Designing an antibody Fv against a Dyadobacter maltogenic amylase C-terminal domain-containing protein

Target, the maltogenic amylase C-terminal domain-containing protein from Dyadobacter: MESLSDTHSFADIFGIGDGCFVKLRPAEMERLNALVQARPILTHGEFYIRATSLNGVDFVIPETDTLAEHNVIAWSRILDGKEVLCAVNIGEQHHAVLYVTIDNALHEINSRMRCLYASEISPAELNIEVRNGKSIRLTIPPHALVIYE

Starting Fv (each chain numbered sequentially, with H: and L: marking heavy and light residues and target residues left unprefixed): VH: DVQLQESGPSLVKPSQTLSLTCSVTGDPSIIHGLSWIRKFPGNRLEYMGYVDKSGETNYNPSLKSRISITRDTSKNQYYLDLNSVTTEDTATYYCANWDLSYWGQGTLVTVSA VL: DIVLTQSPATLSVTPGNSVSLSCRASQSIFDQLHWYQQKSHESPRLLIKFANELESGIPSRFSGSGSGTDFTLSINSVETEDFGMYFCQQNLLRPLTFGGGTKLEIK

Folding the sequences together gives this model.
Amino acid sequence: MESLSDTHSFADIFGIGDGCFVKLRPAEMERLNALVQARPILTHGEFYIRATSLNGVDFVIPETDTLAEHNVIAWSRILDGKEVLCAVNIGEQHHAVLYVTIDNALHEINSRMRCLYASEISPAELNIEVRNGKSIRLTIPPHALVIYE
Amino acid sequence: DVQLQESGPSLVKPSQTLSLTCSVTGDPSIIHGLSWIRKFPGNRLEYMGYVDKSGETNYNPSLKSRISITRDTSKNQYYLDLNSVTTEDTATYYCANWDLSYWGQGTLVTVSA
Amino acid sequence: DIVLTQSPATLSVTPGNSVSLSCRASQSIFDQLHWYQQKSHESPRLLIKFANELESGIPSRFSGSGSGTDFTLSINSVETEDFGMYFCQQNLLRPLTFGGGTKLEIK
């Protein structure tokens, strides 16, 4: 198997867009590849681009040739009534803190999503909030991928 | 509105099991999981663990499998069992919602011979 | 476990003056820090989430700042109702942990 850090991107693994999002450390890329192989939802689930908001009020969906606020790309996959939310912070210096929309029907208010994967130390669980439907407040380290379920 | 109320014995002998109940009244839909926290004499707080809506638990490793947190959905009640207590388990015990934004009043449990 | 160290242990203040309470984490917790107040005979009350987000219903004289490892709770013009214990709590990793507390008392 080729080194994933040298020739592949999250887009190659997740089937989302062109180019490289961020370069993960080899161990974190190996963990990601193993997770993708074990979890069909990450590649075969129905794909949704997710809207983001810095203030939890003004939500925008990034266009294909521009980045969302705070250099974040967020998407989810839905399979068999379950959702995983993925986000990447392509910024190199600062944490991205923002609200990201999720499915309005699959989650209950006052429930949480649990961290399935993070390439850098990240919150283990995040509360679901009511903002433009349902959303979660992400804290994404610089140059990092997070996945919540 | 929701209310959380701890109840149980105020005195427990060493080596026994400390058993507490957290009763949820008002709008229980606000509670999606319940945590137990204790405050020792001297004001040190310790997060003990939680049980979520699905019945999954997570416990502080410091309690070394002495702890059990359970729920009865039909009664809107949550339970804490702490086995093999010593005088060092004397504390005020609180239940709180998942994100610790709302706490019960607390109940003092003294462990004494 | 992430250790939170609060200082000072006790802070004496005359009402009307301003104070700052310190919380230091043993590793970076980003903005994943919450502040609680506990007055005598009351349960803890959430004051500030995520280092600087004031909880609904909390007076604006309370504010929080910091990120990473060093955090501060500030009370501008302390009122008599503010005396009591203050705790910080990290929300980054399980088990969740609390600081040892700062007692705010009348001078």
């Amino acid at each position: 198997m080729e080194s994933l850090s040298d020739t592949h991107s999250f887009a190659d693994i997740f089937g989302i867009g062109d180019g490289c999002f961020v370069k993960l450390r080899p161990a974190e890329m190996e963990r990601l590849n193993a997770l993708v192989q074990a979890r069909p939802i990450l590649t075969h689930g129905e794909f949704y681009i997710r809207a983001t908001s810095l203030n939890g009020v003004d939500f925008v969906i990034p266009e294909t040739d521009t980045l969302a606020e705070h250099n974040v790309i967020a998407w989810s996959r839905i399979l068999d009534g379950k959702e995983v939310l993925c986000a990447v912070n392509i910024g190199e210096q600062h944490h991205a803190v923002l609200y990201v929309t999720i499915d309005n029907a699959l989650h209950e208010i006052n429930s949480r999503m649990r961290c399935l994967y993070a390439s850098e130390i990240s919150p283990a669980e995040l509360n679901i909030e009511v903002r433009n439907g349902k959303s979660i407040r992400l804290t994404i380290p610089p140059h990092a991928l997070v996945i919540y379920e | 509105d929701v209310q959380l109320q701890e109840s149980g014995p105020s005195l427990v002998k060493p080596s026994q099991t400390l058993s507490l109940t957290c009763s949820v009244t008002g709008d229980p839909s606000i509670i999606h999981g319940l945590s137990w926290i204790r405050k020792f004499p001297g004001n040190r707080l310790e997060y003990m663990g939680y049980v979520d809506k699905s019945g999954e638990t997570n416990y502080n490793p410091s309690l070394k499998s002495r702890i059990s947190i359970t729920r009865d959905t039909s009664k809107n009640q949550y339970y804490l069992d702490l086995n093999s207590v010593t005088t060092e388990d004397t504390a005020t015990y609180y239940c709180a919602n998942w994100d610790l934004s709302y706490w019960g009043q607390g109940t003092l449990v003294t462990v004494s011979a | 476990d992430i250790v939170l160290t609060q200082s000072p242990a006790t802070l004496s203040v005359t009402p009307g003056n301003s104070v700052s309470l310190s919380c230091r984490a043993s590793q970076s917790i980003f903005d994943q820090l919450h502040w609680y107040q506990q007055k005598s005979h009351e349960s803890p009350r959430l004051l500030i989430k995520f280092a600087n987000e004031l909880e609904s219903g909390i007076p604006s004289r309370f504010s929080g700042s910091g990120s990473g490892t060093d955090f501060t709770l500030s009370i501008n013009s302390v009122e008599t109702e503010d005396f009591g214990m203050y705790f910080c709590q990290q929300n980054l990793l399980r088990p969740l942990t609390f600081g040892g507390g700062t007692k705010l008392e009348i001078k």

All structures and outcomes here were computed rather than measured, and real binding may differ.

1. For the H:Trp98Thr variant, predicted affinity rose sharply relative to the starting design. The CDR-H3 tryptophan had lain against Arg112 and Glu125 and hydrogen-bonded to Asn127, whereas threonine kept only the Arg112 contact. Elsewhere, H:Asp52 lost its salt bridge to Arg112 and L:Phe30 gained contact with Val97. These changes hardly explained so large a gain, though removing the bulky indole may have let the Fv settle more comfortably. This variant became the parent, the design on which further replacements were made.

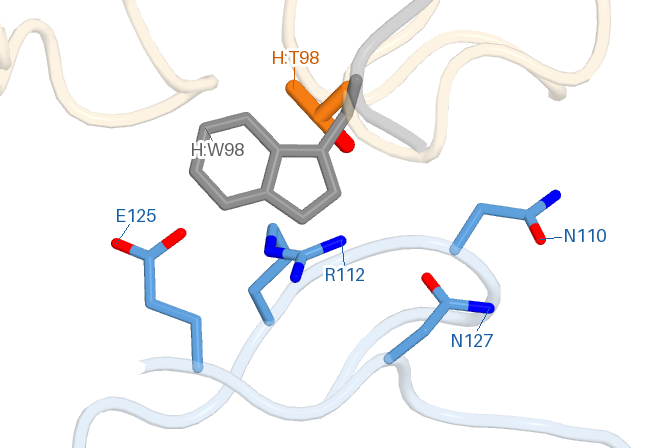
H:Trp98Thr, with the old side chain in gray, the new one in orange, and target residues Asn110, Arg112, Glu125 and Asn127 in blue. Dashes in these pictures mark polar contacts in a single prediction; only those that persist from model to model count as bonds in the text.

2. Relative to the parent, L:Phe50Leu made the Fv a much poorer predicted binder. The CDR-L2 phenylalanine had rested against Arg137, and with leucine the complex could not be modelled reliably. A flat aromatic face suits a guanidinium group, and a branched aliphatic side chain was probably a poor substitute.

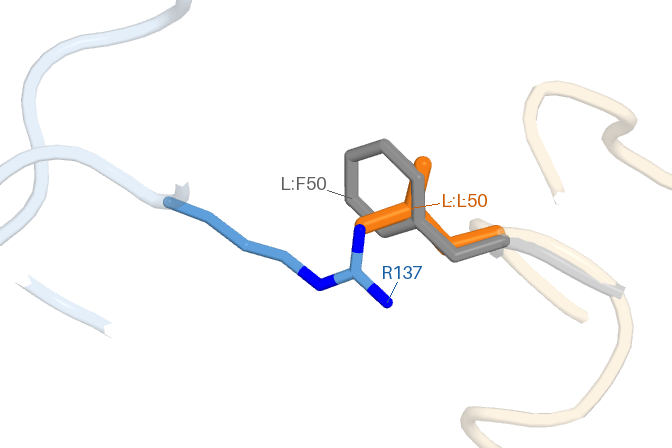
L:Phe50Leu superimposed on the parent's pose, beside target Arg137.

3. With L:Gln32Tyr installed, the Fv was predicted to be a superior binder. The CDR-L1 glutamine had contacted Pro123 and hydrogen-bonded to Thr139. Tyrosine kept the proline contact, lay against Thr139 and bonded to its backbone. Alongside it, L:Asp31 gained packing and a hydrogen bond with Thr139, and L:Phe30 exchanged Val97 for Pro141, while L:Leu92 lost its backbone hydrogen bond to Ala124. The closer fit around Thr139 apparently outweighed the losses, and the replacement was carried forward.

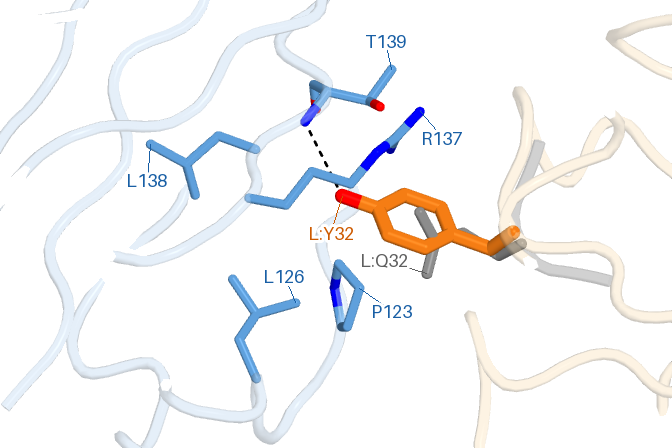
L:Gln32Tyr among target residues Pro123, Leu126, Arg137, Leu138 and Thr139.

4. When introduced into this new parent, H:Lys53Asp severely impaired modelled binding. The CDR-H2 lysine had formed a salt bridge with Glu108 in a target loop. Aspartate found no lasting partner, and L:Phe30 also slipped off Thr139. Reversing the charge removed an attraction and probably added repulsion from the glutamate.

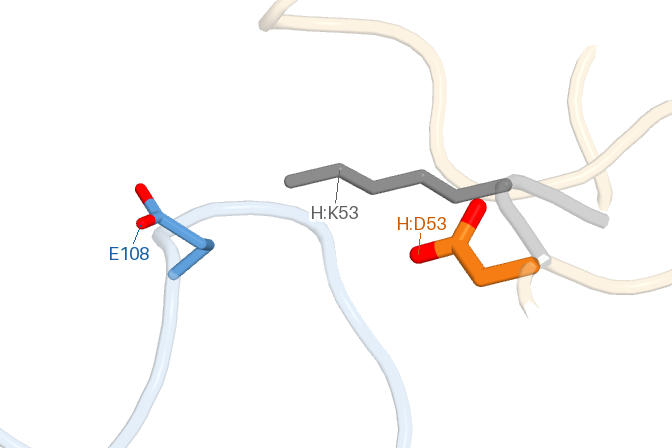
H:Lys53Asp shown with target Glu108.

5. For the L:Leu92Val variant, computed affinity fell steeply. In the parent, this CDR-L3 leucine lay along the target loop formed by Ile121, Ser122 and Pro123. Valine is also hydrophobic, but it is shorter and branches nearer the backbone, which may have spoiled the fit. The variant gave no dependable bound structure in which to check this.

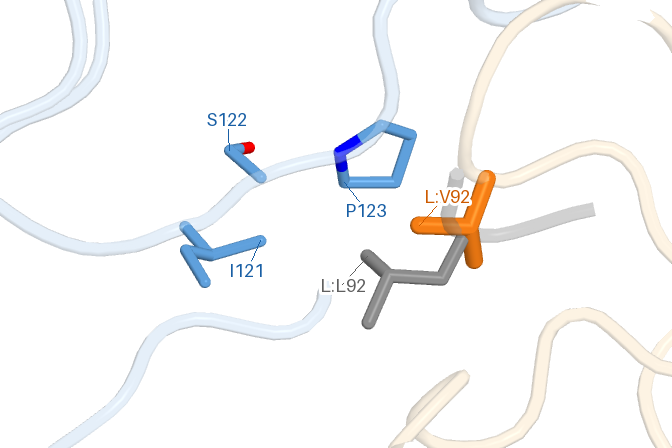
L:Leu92Val beside target Ile121, Ser122 and Pro123.

6. Compared with the parent, L:Asp31Lys made the Fv a far poorer binder in the prediction. The CDR-L1 aspartate had paired with Arg137 while touching and hydrogen-bonding to Thr139. With lysine, the placement of the Fv became uncertain, plausibly because a positive charge now faced the arginine where a carboxylate had been.

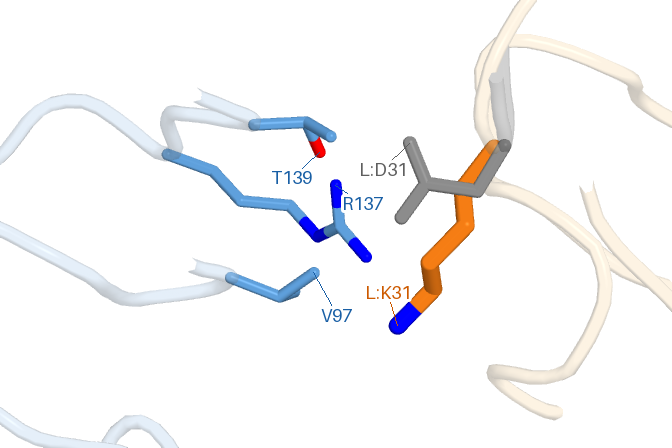
L:Asp31Lys overlaid on the parent's pose, with target Val97, Arg137 and Thr139.

7. With H:Lys53His in place, the Fv was expected to be an inferior binder. The Glu108 salt bridge disappeared, histidine made no persistent contact, and L:Phe30 again left Thr139. The penalty was milder than with aspartate, consistent with a mostly neutral side chain forfeiting the attraction without adding repulsion.

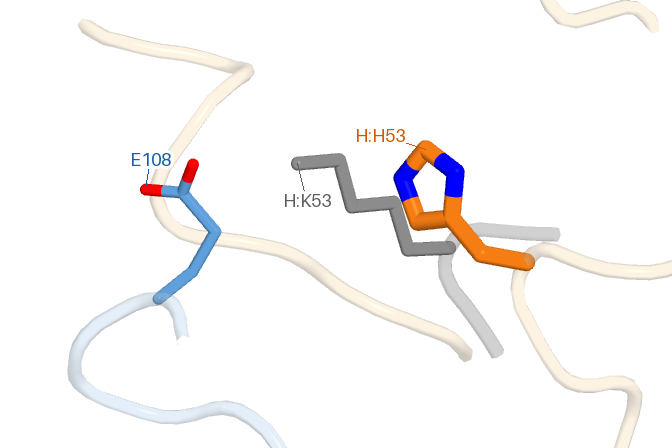
H:Lys53His shown with target Glu108.

8. Introducing L:Glu53Tyr greatly weakened predicted binding. This CDR-L2 glutamate had hydrogen-bonded to Tyr99 and lain against Arg137 in a salt bridge. No trustworthy pose emerged for the variant. Tyrosine could not supply the negative charge, and its ring may also have been difficult to accommodate.

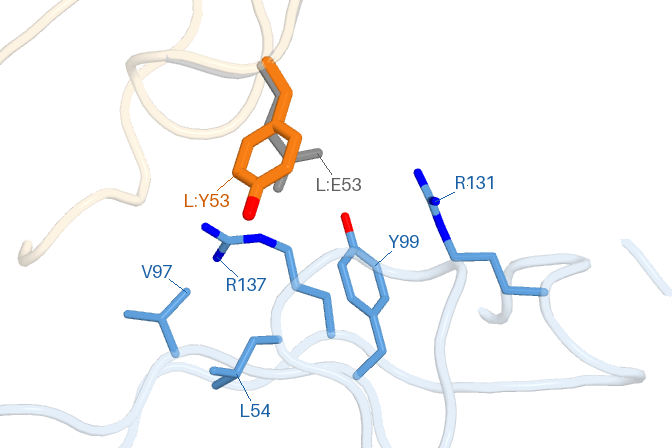
L:Glu53Tyr superimposed on the parent's pose, with target Leu54, Val97, Tyr99, Arg131 and Arg137.

9. For the L:Asn91Gly variant, predicted affinity fell relative to the parent. Asparagine and glycine alike only grazed Pro123, so direct contacts did not account for the loss. Glycine may have loosened CDR-L3, which had to hold the neighbouring L:Leu92 against the target.

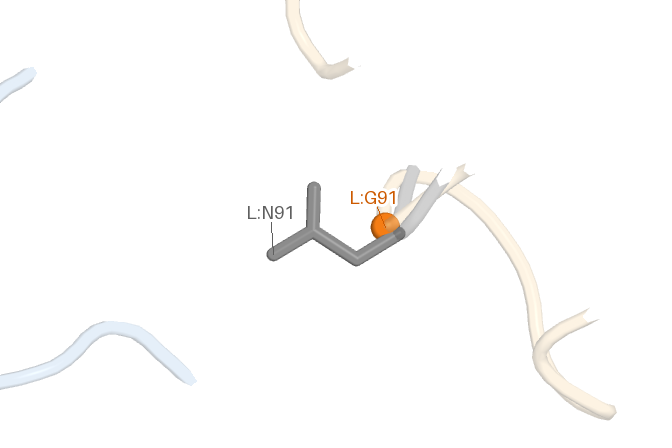
L:Asn91Gly, with no target residue near enough to be drawn.

10. Relative to the parent, L:Phe30Tyr made the Fv a better predicted binder. The CDR-L1 phenylalanine had sat against His95, Thr139 and Pro141. Tyrosine preserved all of this, reached Ile121 and hydrogen-bonded to its backbone. The added hydroxyl seemed to secure the target loop at no cost to the ring's existing packing. This variant became the parent.

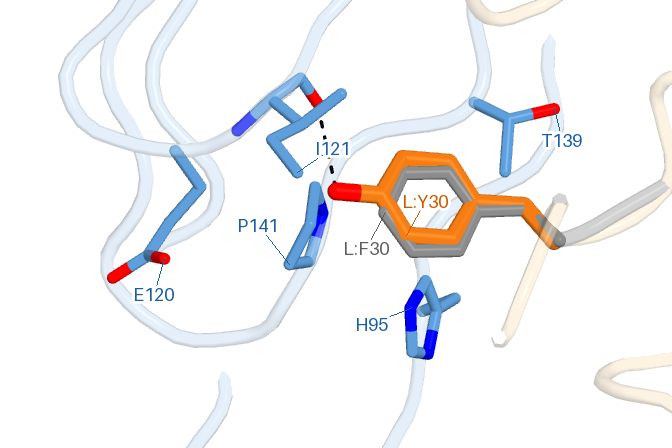
L:Phe30Tyr among target residues His95, Glu120, Ile121, Thr139 and Pro141.

11. With H:Ile30Leu installed, the Fv was modelled as a roughly equivalent binder. Either side chain at this CDR-H1 position merely brushed Asn110, so exchanging one isomer for the other presumably disturbed little. The parent kept its isoleucine.

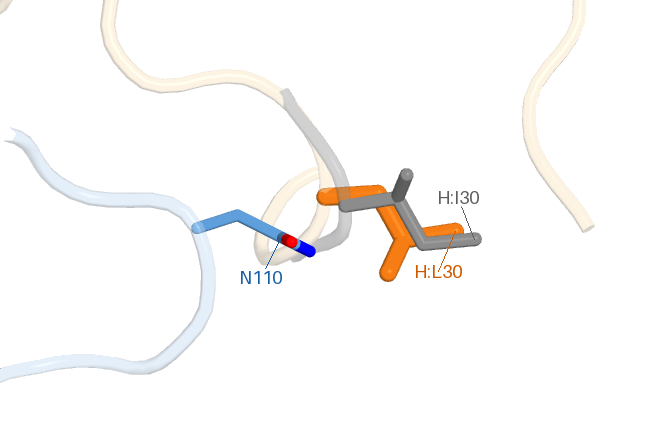
H:Ile30Leu beside target Asn110.

12. When introduced into the parent, L:Tyr32His badly impaired computed binding. Tyrosine had covered Pro123 and Thr139 and bonded to the Thr139 backbone, whereas the histidine variant could not be placed with any certainty. Although aromatic and able to form hydrogen bonds, histidine was probably too short to do both jobs here.

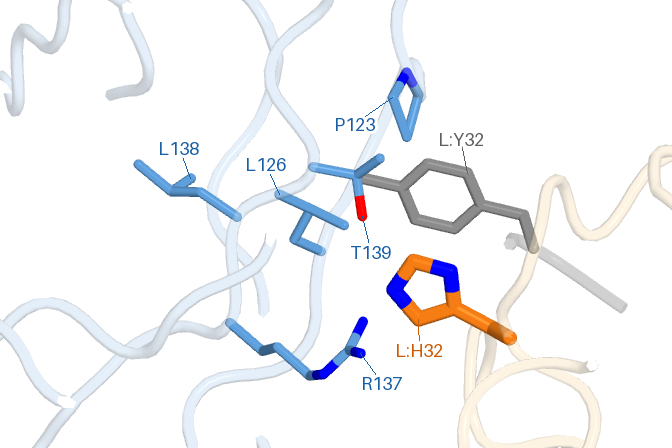
L:Tyr32His with target Pro123, Leu126 and Arg137 through Thr139.

13. For the L:Tyr32Gln variant, predicted affinity dropped sharply. Restoring the starting residue removed the ring that lay over Pro123 and Thr139, and left no reliable model of the complex. Glutamine had supported a bound pose earlier, alongside L:Phe30, so the loop carrying L:Tyr30 may have depended more heavily on L:Tyr32.

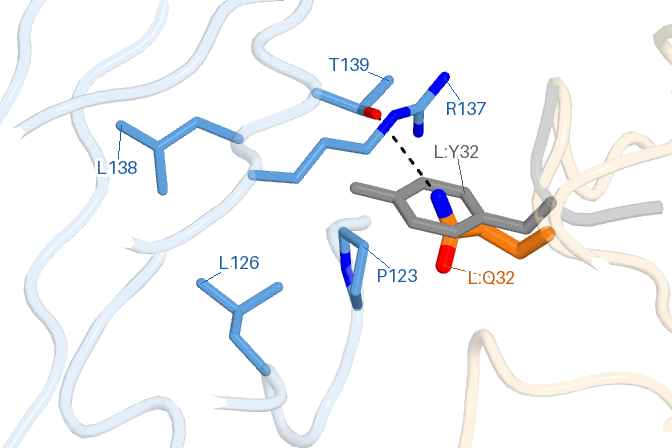
L:Tyr32Gln with target Pro123, Leu126 and Arg137 through Thr139.

14. Made again in the parent that now carried L:Tyr30, L:Leu92Val gave a much poorer predicted binder. This time valine was seen against Ile121, Ser122 and Pro123, the same partners as leucine, so the contacts alone did not explain the result. Taken with the earlier valine variant, it suggested that leucine's reach and shape mattered beyond simple hydrophobicity.

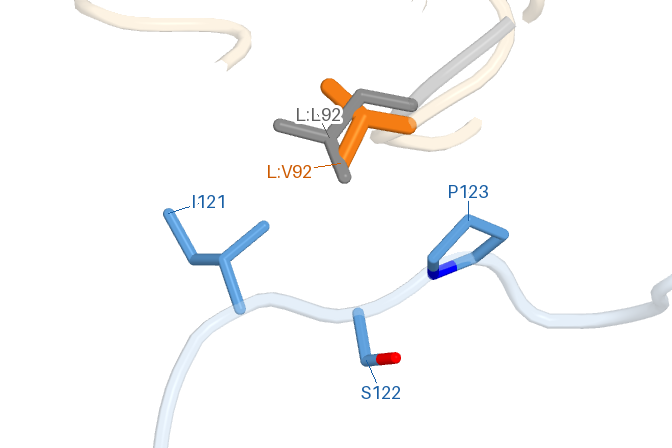
L:Leu92Val alongside target residues Ile121 through Pro123.

15. With L:Arg94Phe in place, the Fv was predicted to be an inferior binder. The CDR-L3 arginine had leaned on Ala124 and formed a salt bridge with Glu125, while phenylalanine made no stable contact with the target. A rigid, uncharged ring apparently had little to offer this acidic site.

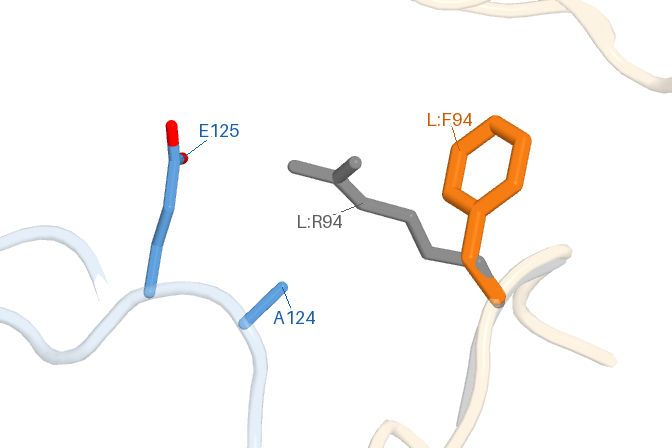
L:Arg94Phe beside target Ala124 and Glu125.

16. Introducing L:Asp31Leu strongly impaired modelled binding and left the pose unresolved. Leucine branches much as aspartate does, but it can neither pair with Arg137 nor offer Thr139 a side-chain hydrogen bond. Since both neutral leucine and positive lysine fared badly here, loss of the carboxylate was the likeliest common cause.

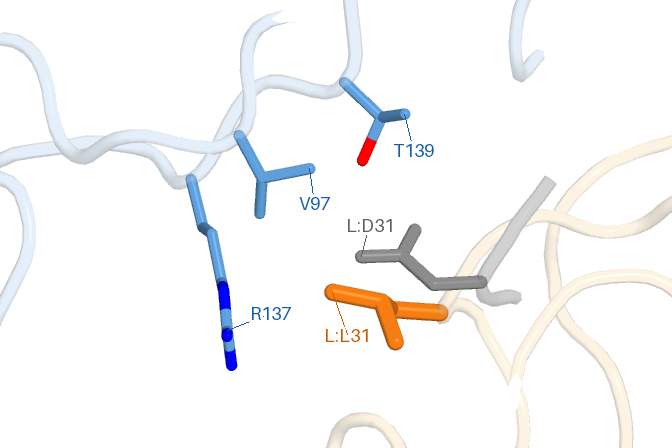
L:Asp31Leu with target Val97, Arg137 and Thr139.

17. For the L:Tyr32Leu variant, computed affinity fell far below the parent's. Leucine still touched Pro123 but lost both the packing and the backbone hydrogen bond at Thr139. The effect spread along CDR-L1, with L:Tyr30 no longer resting on Ile121, nor L:Asp31 on Thr139. Together with histidine and glutamine, this implied that the position needed tyrosine's combination of a broad ring and a distant hydroxyl.

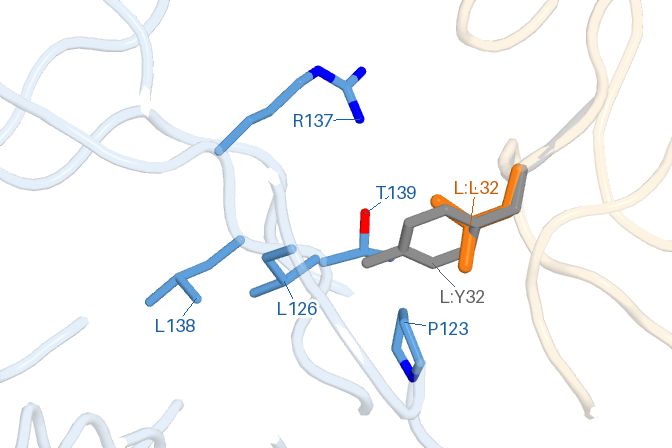
L:Tyr32Leu with target Pro123, Leu126 and Arg137 through Thr139.

The best design overall was H:Trp98Thr + L:Phe30Tyr + L:Gln32Tyr. It was predicted to bind far better than the starting Fv, and its interface was modelled with confidence.

Its sequence: VH: DVQLQESGPSLVKPSQTLSLTCSVTGDPSIIHGLSWIRKFPGNRLEYMGYVDKSGETNYNPSLKSRISITRDTSKNQYYLDLNSVTTEDTATYYCANTDLSYWGQGTLVTVSA VL: DIVLTQSPATLSVTPGNSVSLSCRASQSIYDYLHWYQQKSHESPRLLIKFANELESGIPSRFSGSGSGTDFTLSINSVETEDFGMYFCQQNLLRPLTFGGGTKLEIK

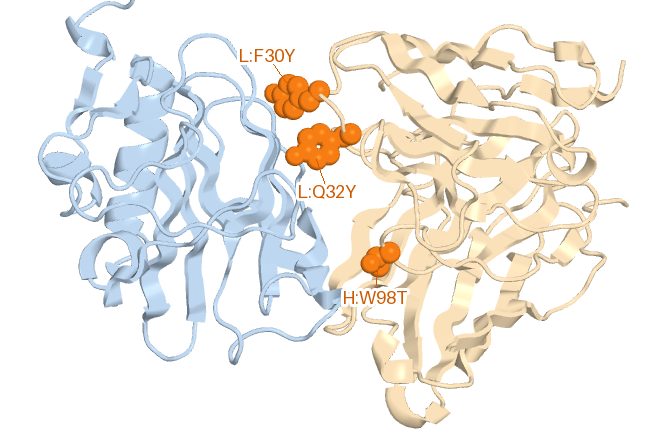
The whole final complex, with the target in pale blue, the Fv in pale orange and the side chains that differ from the start as orange spheres.

The predictions favored a binder whose light chain gripped the target strand from Arg137 to Thr139 and the loop from Ile121 to Pro123. L:Tyr30 and L:Tyr32 each combined ring packing with a hydrogen bond to the target backbone, and L:Leu92 supplied a hydrophobic side chain of suitable length along the loop. Around Arg137, the preferred arrangement was the carboxylates of L:Asp31 and L:Glu53 together with the aromatic face of L:Phe50. The target's Glu108 and Glu125 were best met by the long, positive side chains of H:Lys53 and L:Arg94, respectively. Near Arg112, the small H:Thr98 was much preferred to tryptophan.

H:His32, H:Tyr50 and H:Asp99 also hydrogen-bonded to the target, but they were never varied. Nor were H:Asp52 and L:Lys49, which ended up near like charges on Glu125 and Arg131. The peripheral H:Ile30 tolerated leucine. Otherwise, the predictions argued against removing or reversing the salt-bridging charges, replacing L:Tyr32, L:Phe50 or L:Leu92 with smaller side chains, and putting glycine in place of L:Asn91.